Fitting a nanobody to a Klebsiella oxidoreductase

A methionine on one of the target's helices offered a flexible, oily side chain in the middle of a varied site. Nearby were two glutamates on the same helix, the edge of a beta strand, and a polar corner where another helix began. The target was an Ldh family oxidoreductase from Klebsiella pneumoniae, possibly just one domain of it, and the binder was a nanobody. All structures and binding changes here were computed, and none was measured.

Target sequence: MKVSRETLHQLIANKLNAAGLTHNHADIIADVLVYADARGIHSHGAVRAEYYAERISKGGTNRHPTFSFEKTGPCSGILHADNAAGQVAAKMGMEHAIEIARQNGIAVVGIRRMGHSGAISYFTQQAARAGLIGLSLCQSD

Starting nanobody: QVQLVESGGGLVQVGGSLRLSCVVSGSTFSGARVGWYRQAPGKRREMVADIPSDDMIVYAGSVKGRFTISRDNAKKTSYLQMNNVKPEDTGVYYCRLKTDRDYWGQGTQVTVSS

Structure prediction before any mutation:
């Protein structure tokens, strides 16, 4: 059975919102999951929606994070993600990196206390759309 | 045509409180990224607090727990509540509105005295 990207995105976002995330955070996660399926990375696509929904409903993800950004140098910083959904934290971390790199030519942003980011190529695409070269790295258990 | 007007700056004692306001006209406000930045004498302008969306608030580490950013979409206004101010909070505070373009207010002076 085939569904449009828009339909799949909305189904995922609705499921995550029903689990307790705000609409904005749910939309971000849905976008990353649909991106993964559109690129053929199905292990990181829509099949993960139930995993994230369960984690949110059990309190493993902060539904209302307050982020802080600690500059560690002219071209570097740490985003403290307050146990946010990893996709939300990664998107915000890359936004900070892009802004710093536009001012200084290069940026390195680390992120602490984030959940699973999903398909990390989504976030390097974020940099590419801004006219930059992006690297995204994570350590799994 | 887009105007960002800051108000509420002034002199405040160490440990005191001050509330800054930024009224936006001539632009869509809801859904736009709003923020507050500051520039201390001899330093670069730095982010103080930022709302990319209502549920994605970011603070500079130096102000987290003391300052609160908020917005009122009906009034096209963003606020910075500054509590327990310190001498290092002295500077010119600018509001920022980011749509497809980057808009800045004229700045309002905050001076923390002992």
């Amino acid at each position: 059975m085939k569904v449009s990207r828009e339909t799949l995105h909305q189904l995922i976002a609705n499921k995550l919102n029903a689990a307790g995330l705000t609409h904005n955070h749910a939309d971000i996660i849905a976008d990353v999951l649909v991106y993964a399926d559109a690129r053929g990375i199905h292990s990181h696509g829509a099949v993960r929606a139930e995993y994230y929904a369960e984690r949110i409903s059990k309190g493993g993800t902060n539904r209302h994070p307050t982020f802080s950004f600690e500059k560690t140098g002219p071209c570097s910083g740490i985003l403290h993600a307050d146990n946010a959904a990893g996709q939300v934290a990664a998107k915000m971390g890359m936004e900070h990196a892009i802004e710093i790199a536009r001012q200084n030519g290069i940026a390195v942003v680390g992120i602490r206390r984030m959940g699973h980011s999903g398909a990390i190529s989504y976030f390097t695409q974020q940099a590419a759309r801004a006219g930059l070269i992006g690297l995204s790295l994570c350590q799994s258990d | 045509q887009v105007q960002l007007v800051e108000s509420g700056g002034g002199l405040v004692q160490v440990g005191g409180s001050l509330r800054l306001s930024c009224v936006v006209s001539g632009s869509t406000f809801s859904g736009a990224r709003v923020g507050w930045y500051r520039q201390a004498p001899g330093k670069r302008r730095e982010m103080v607090a930022d709302i990319p969306s209502d549920d994605m608030i970011v603070y500079a580490g130096s102000v987290k727990g003391r300052f609160t950013i908020s917005r009122d979409n009906a009034k096209k206004t963003s606020y910075l509540q500054m509590n327990n101010v310190k001498p290092e909070d002295t500077g010119v505070y600018y509001c920022r509105l980011k749509t497809d373009r980057d808009y800045w207010g004229q700045g309002t002076q905050v001076t923390v005295s002992s």

Numbering runs sequentially along each chain and follows no antibody scheme. In the starting model, the nanobody's CDR2 made most of the contacts. Its M56 and V58 rested on that methionine, target M92, while its D55 hydrogen-bonded to the corner formed by target T22, N24 and H25. Binder I57, Y59 and G61 paired their backbones with the target strand at F67 and F69, and binder R33 and R96 formed salt bridges with target E99. Each variant was built on and compared with the best design so far, called the template.

The first variant changed S to G at position 53 and V to S at position 58. Binder S53 had hydrogen-bonded to target N24, and V58 had lain against target F67, S68 and M92. The pair was predicted to impair binding, and the model could not place the nanobody with confidence. Giving up a hydrogen bond and a nonpolar contact together may have left CDR2 poorly anchored. The starting design remained the template.

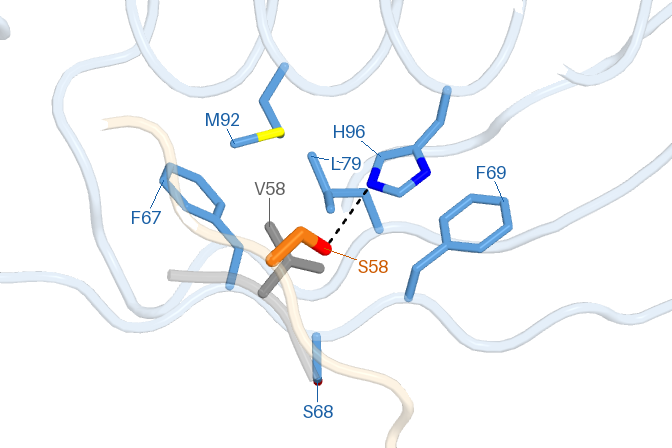
V to S at binder position 58, with the old side chain in gray, the new one in orange, and target residues including F67, M92 and H96 in blue. In every panel, a dashed line is a polar contact in that particular model; the text goes by what most predictions agree on, which may be fewer bonds.

The next variant combined V to S at position 58 with P to I at position 52, where the proline had only grazed target M92. This combination was expected to enhance affinity greatly, and it became the template. Binder I52 packed against target M92 and E95, while S58 stayed on M92 and hydrogen-bonded to target H96. Binder R33 gained a salt bridge to target E95, though some contacts disappeared, including the backbone bond from I57 to target F67. Isoleucine plausibly covered the methionine better than proline had, but the two substitutions were never tested singly.

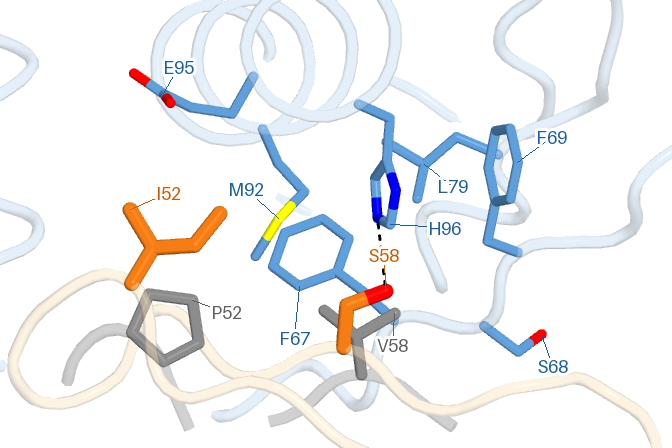
P to I at position 52 and V to S at position 58, near target F67, M92, E95 and H96.

On this template came R to T at position 33, in CDR1, and S to N at position 53. The arginine had bridged target E95 and E99, and the serine now only brushed target N24. By the score, the variant was far inferior. Binder T33 found no steady partner, N53 skimmed target N24 and I28, and binder R96 sat near the like charge of target R102. Losing the salt bridges with no packing in their place probably contributed.

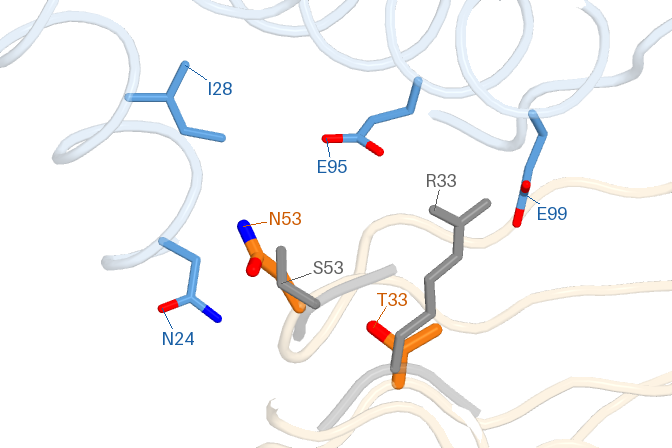
R to T at position 33 and S to N at position 53, with target N24, I28, E95 and E99.

Another variant changed A to S at position 32, S to G at position 53 and D to E at position 54. Binder A32 had no stable contact, S53 lightly touched target N24, and D54 shared a backbone hydrogen bond with it. The set was expected to reduce affinity. Neither S32 nor G53 engaged the target, and E54 only grazed N24. Binder I52 also slipped off target M92, which may have outweighed hydrogen bonds gained elsewhere.

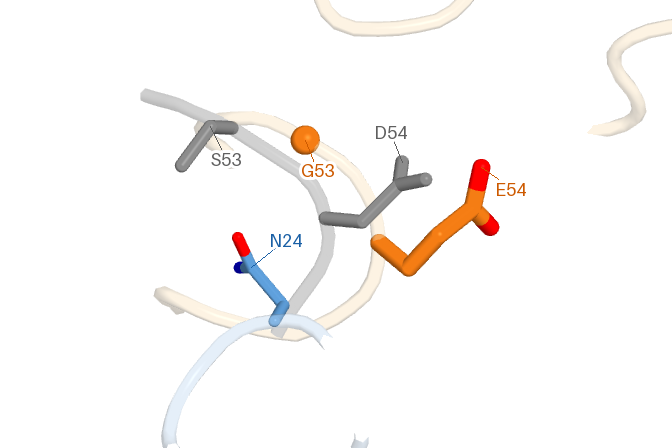
S to G at position 53 and D to E at position 54, beside target N24.

Three neighbors then changed together: S to N at position 53, D to S at position 54 and D to V at position 55. The first two had bordered target N24, while D55 had hydrogen-bonded to target T22 and, through a backbone bond, to H25. The prediction was a large impairment of binding, with no reliable pose. Aspartate often suits the start of a helix, where backbone NH groups lack partners, and valine's side chain cannot accept hydrogen bonds. That was a likely cause, though not an isolated one.

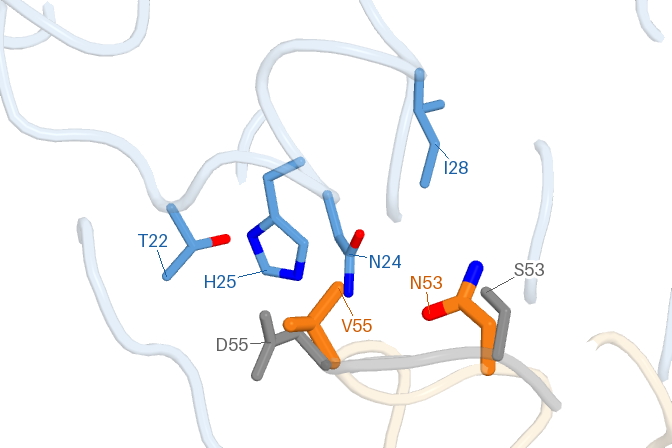
S to N at position 53 and D to V at position 55, with target T22, N24, H25 and I28.

Next came S to L at position 53, S to N at position 58 and Y to H at position 59. Binder S53 had brushed target N24, S58 had contacted target M92 and H96, and Y59 had leaned on target T66 while pairing with the strand. Affinity was expected to fall sharply, and no dependable arrangement emerged. Asparagine may have fitted poorly in the serine's space, or histidine may have covered the threonine less well than tyrosine.

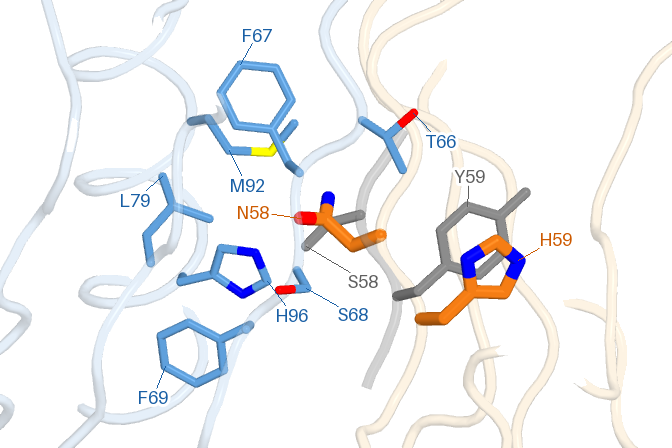
S to N at position 58 and Y to H at position 59, with target T66, F67, F69, M92 and H96.

The following variant paired S to G at position 53 with D to K at position 54, replacing the light touch and the backbone bond at target N24. It was far inferior by the score. Binder K54 packed against N24, and binder D55 gained a hydrogen bond to the same residue. These contacts did not explain so large a drop.

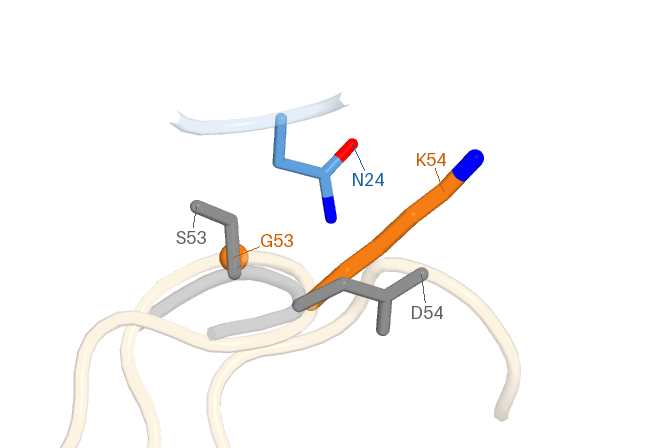
S to G at position 53 and D to K at position 54, beside target N24.

D to E at position 54 was then combined with I to F at position 57 and R to F at position 96, in CDR3. Binder D54 had its backbone bond to target N24, I57 had skimmed target F67 and M92, and R96 had paired with target E99. Together they were predicted to impair binding. E54 kept the backbone bond and F57 made one with target F67, but F96 had no lasting contact. The missing salt bridge was the most evident explanation.

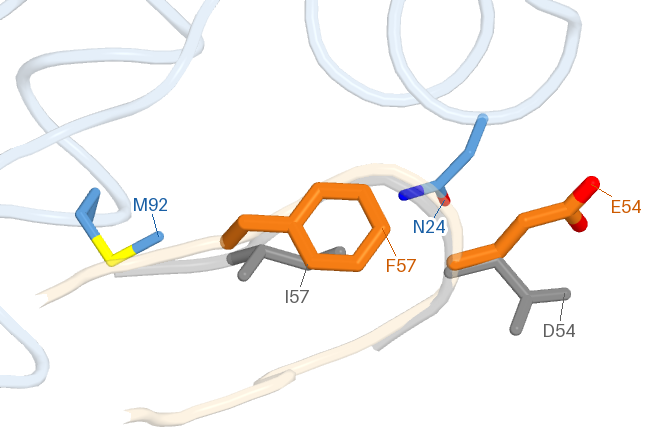
D to E at position 54 and I to F at position 57, with target N24 and M92.

Another pair was D to Q at position 55 and S to F at position 58. The aspartate had held target T22 and H25, and the serine had met target M92 and H96. Predicted binding was severely impaired, and the nanobody's placement became uncertain. Glutamine was longer than aspartate and uncharged, while phenylalanine put a large ring where a hydroxyl had been. Either could have disturbed the fit.

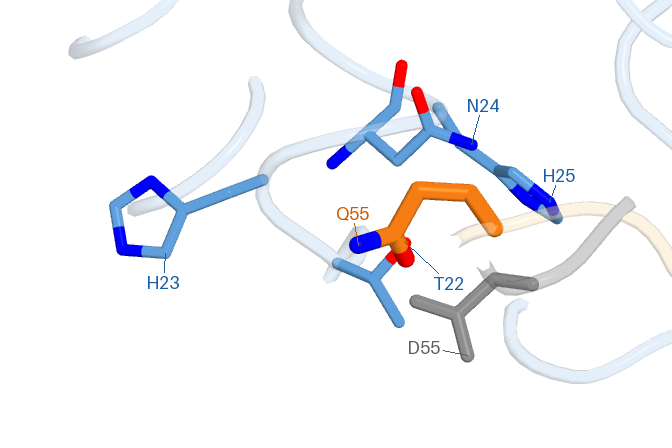
D to Q at position 55, overlaid on the template's pose, with target T22, H23, N24 and H25.

The next substitutions were M to F at position 56 and I to P at position 57. Binder M56 had nestled among target I28, V88, K91 and M92, while I57 lay lightly against target F67 and M92. A large reduction in affinity was expected, and the model settled on no convincing complex. A rigid ring may have fitted the hollow less well than flexible methionine, and proline lacked the backbone NH used in strand pairing.

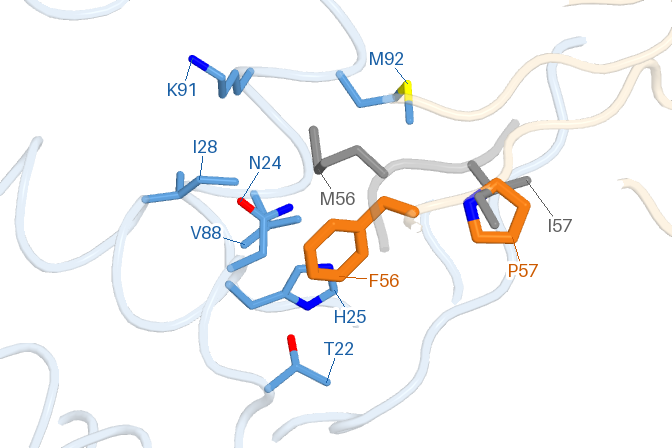
M to F at position 56 and I to P at position 57, overlaid on the template's pose, with target I28, V88, K91 and M92.

One variant changed D to T at position 55, S to K at position 58 and R to K at position 96. The old residues had engaged the target at T22 and H25, at M92 and H96, and at E99, respectively. The score rated it far inferior, and its pose was unresolved. Since lysine preserved the charge at binder position 96, the two CDR2 substitutions seemed likelier causes.

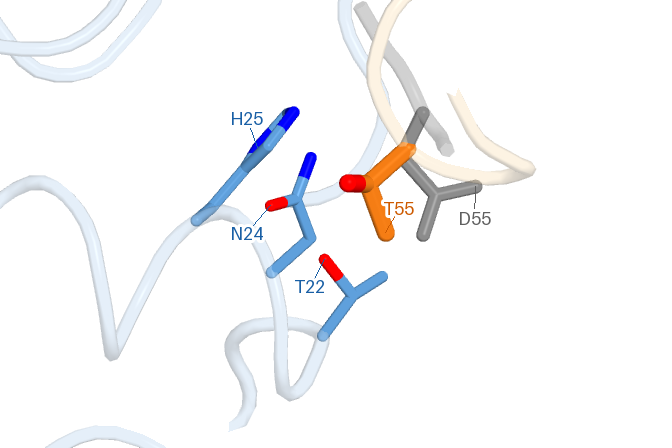
D to T at position 55, overlaid on the template's pose, with target T22, N24 and H25.

D to Q at position 55 was also tried with I to N at position 57, altering the binder's contact with target T22 and H25 and its slight touch on target F67 and M92. This was predicted to impair binding heavily. No trustworthy pose remained to inspect, but the result again suggested that the polar corner preferred a short, acidic side chain.

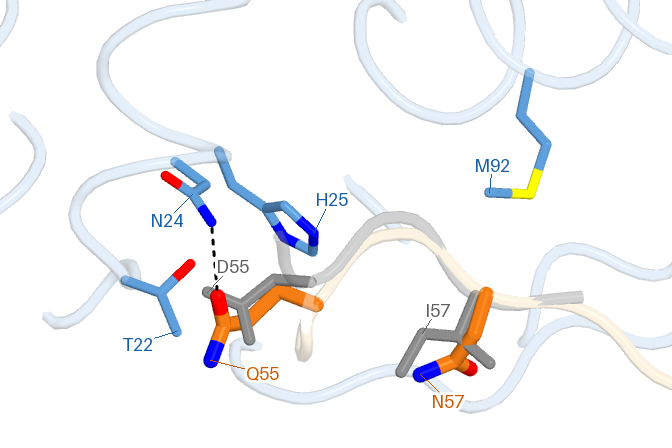
D to Q at position 55 and I to N at position 57, with target T22, N24, H25 and M92.

Then came R to F at position 33, I to F at position 52 and S to I at position 53. Binder R33 had bridged target E95 and E99, I52 had covered target M92 and E95, and S53 had grazed target N24. Expected affinity was greatly reduced, and the nanobody adopted a different pose. F33 lay on target E95 and E99, F52 on those two and H96, and I53 on target K91 and M92. The added bulk in CDR2 may have been incompatible with the earlier arrangement.

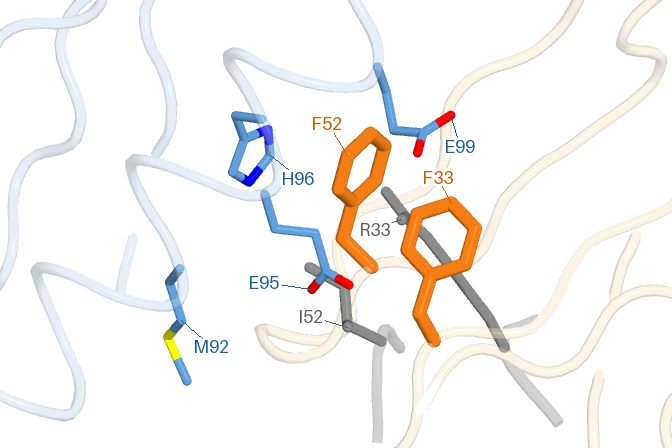
R to F at position 33 and I to F at position 52, with target M92, E95, H96 and E99.

The next variant carried R to L at position 33, S to G at position 53 and D to E at position 54. The arginine had paired with target E95 and E99, and the other two had bordered target N24. It was superior by the score and became the template. Binder L33 packed against E95, while G53 and E54 only brushed N24. Binder I52 lost its contact with E95, but the framework gained several: Y37 with target E99, M47 with target F69, and a hydrogen bond from R44 to target N104.

The same substitutions at positions 53 and 54 had been inferior alongside A to S at position 32. That pointed toward leucine, perhaps because it let the framework settle closer, although the two variants also differed at position 32.

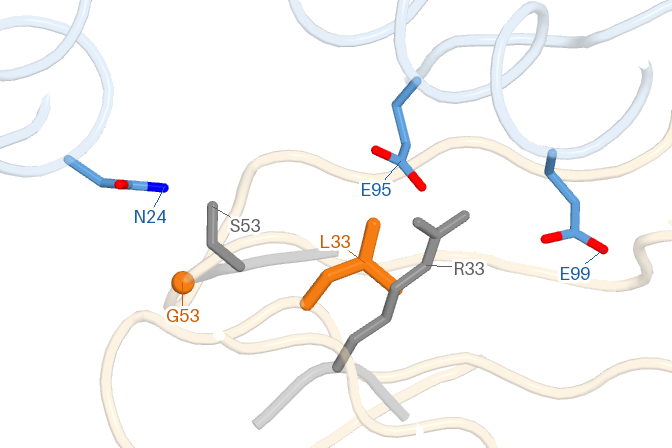
R to L at position 33 and S to G at position 53, with target N24, E95 and E99.

The new template received G to N at position 53 and M to S at position 56. The glycine had just reached target N24, and the methionine had filled the space among target I28, V88, K91 and M92. Binding was predicted to suffer greatly, and the model gave no firm placement. Serine was probably too small and polar for that largely nonpolar hollow.

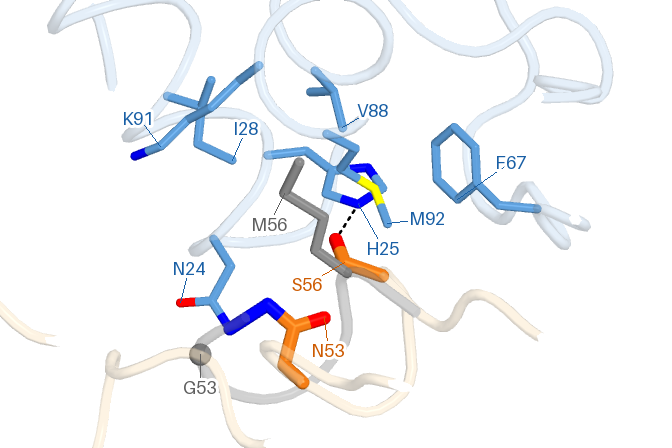
G to N at position 53 and M to S at position 56, with target N24, I28, V88, K91 and M92.

Another variant changed L to T at position 33, D to S at position 55 and M to G at position 56. Binder L33 had rested on target E95, D55 had hydrogen-bonded to target T22, N24 and H25, and M56 had occupied the hollow beside target M92. The set was expected to reduce affinity steeply and yielded no credible pose. Trimming neighboring polar and nonpolar anchors at once likely removed much of CDR2's grip.

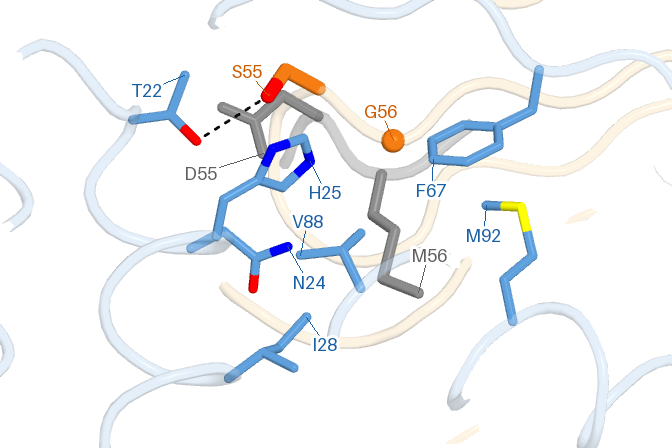
D to S at position 55 and M to G at position 56, with target T22, N24, H25, I28, V88 and M92.

The best design overall carried five substitutions: R to L at position 33, P to I at position 52, S to G at position 53, D to E at position 54 and V to S at position 58. It was far superior to the start by the score, and its interface was predicted with moderate confidence.

Final nanobody: QVQLVESGGGLVQVGGSLRLSCVVSGSTFSGALVGWYRQAPGKRREMVADIIGEDMISYAGSVKGRFTISRDNAKKTSYLQMNNVKPEDTGVYYCRLKTDRDYWGQGTQVTVSS

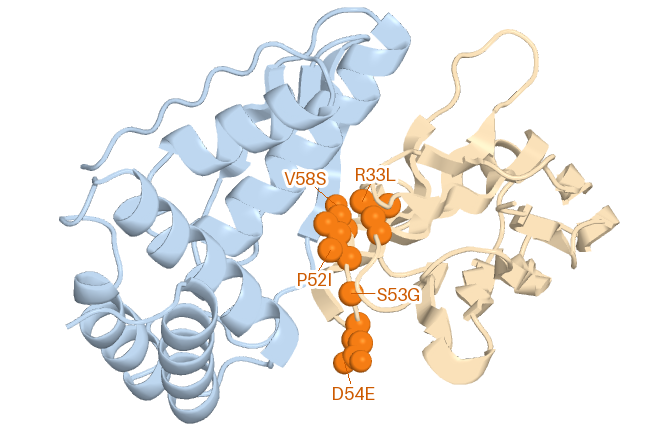
The whole final complex, with the target in pale blue, the binder in pale orange, and side chains that differ from the start as orange spheres.

The predictions favored an interface built around CDR2, with aspartate at position 55 for the target's polar corner and methionine at position 56 for the hollow beside target M92. They also favored isoleucine at position 52 together with a small serine at position 58, both touching M92, and backbone pairing from binder positions 57, 59 and 61 to the target strand. Target E95 and E99 were best met by a mixture of positive charge, from binder R45, R96 and K98, and packing, from binder L33, Y37 and W104.

Binder positions 53 and 54 made light contacts, and their substitutions fared differently depending on what accompanied them. The predictions disfavored every variant that replaced binder D55, M56, I57 or R96, enlarged S58, or put threonine or phenylalanine at position 33. Because all those substitutions came in groups, the firmest lesson was the most repeated one: no variant lacking D55 or M56 kept a reliable modelled pose.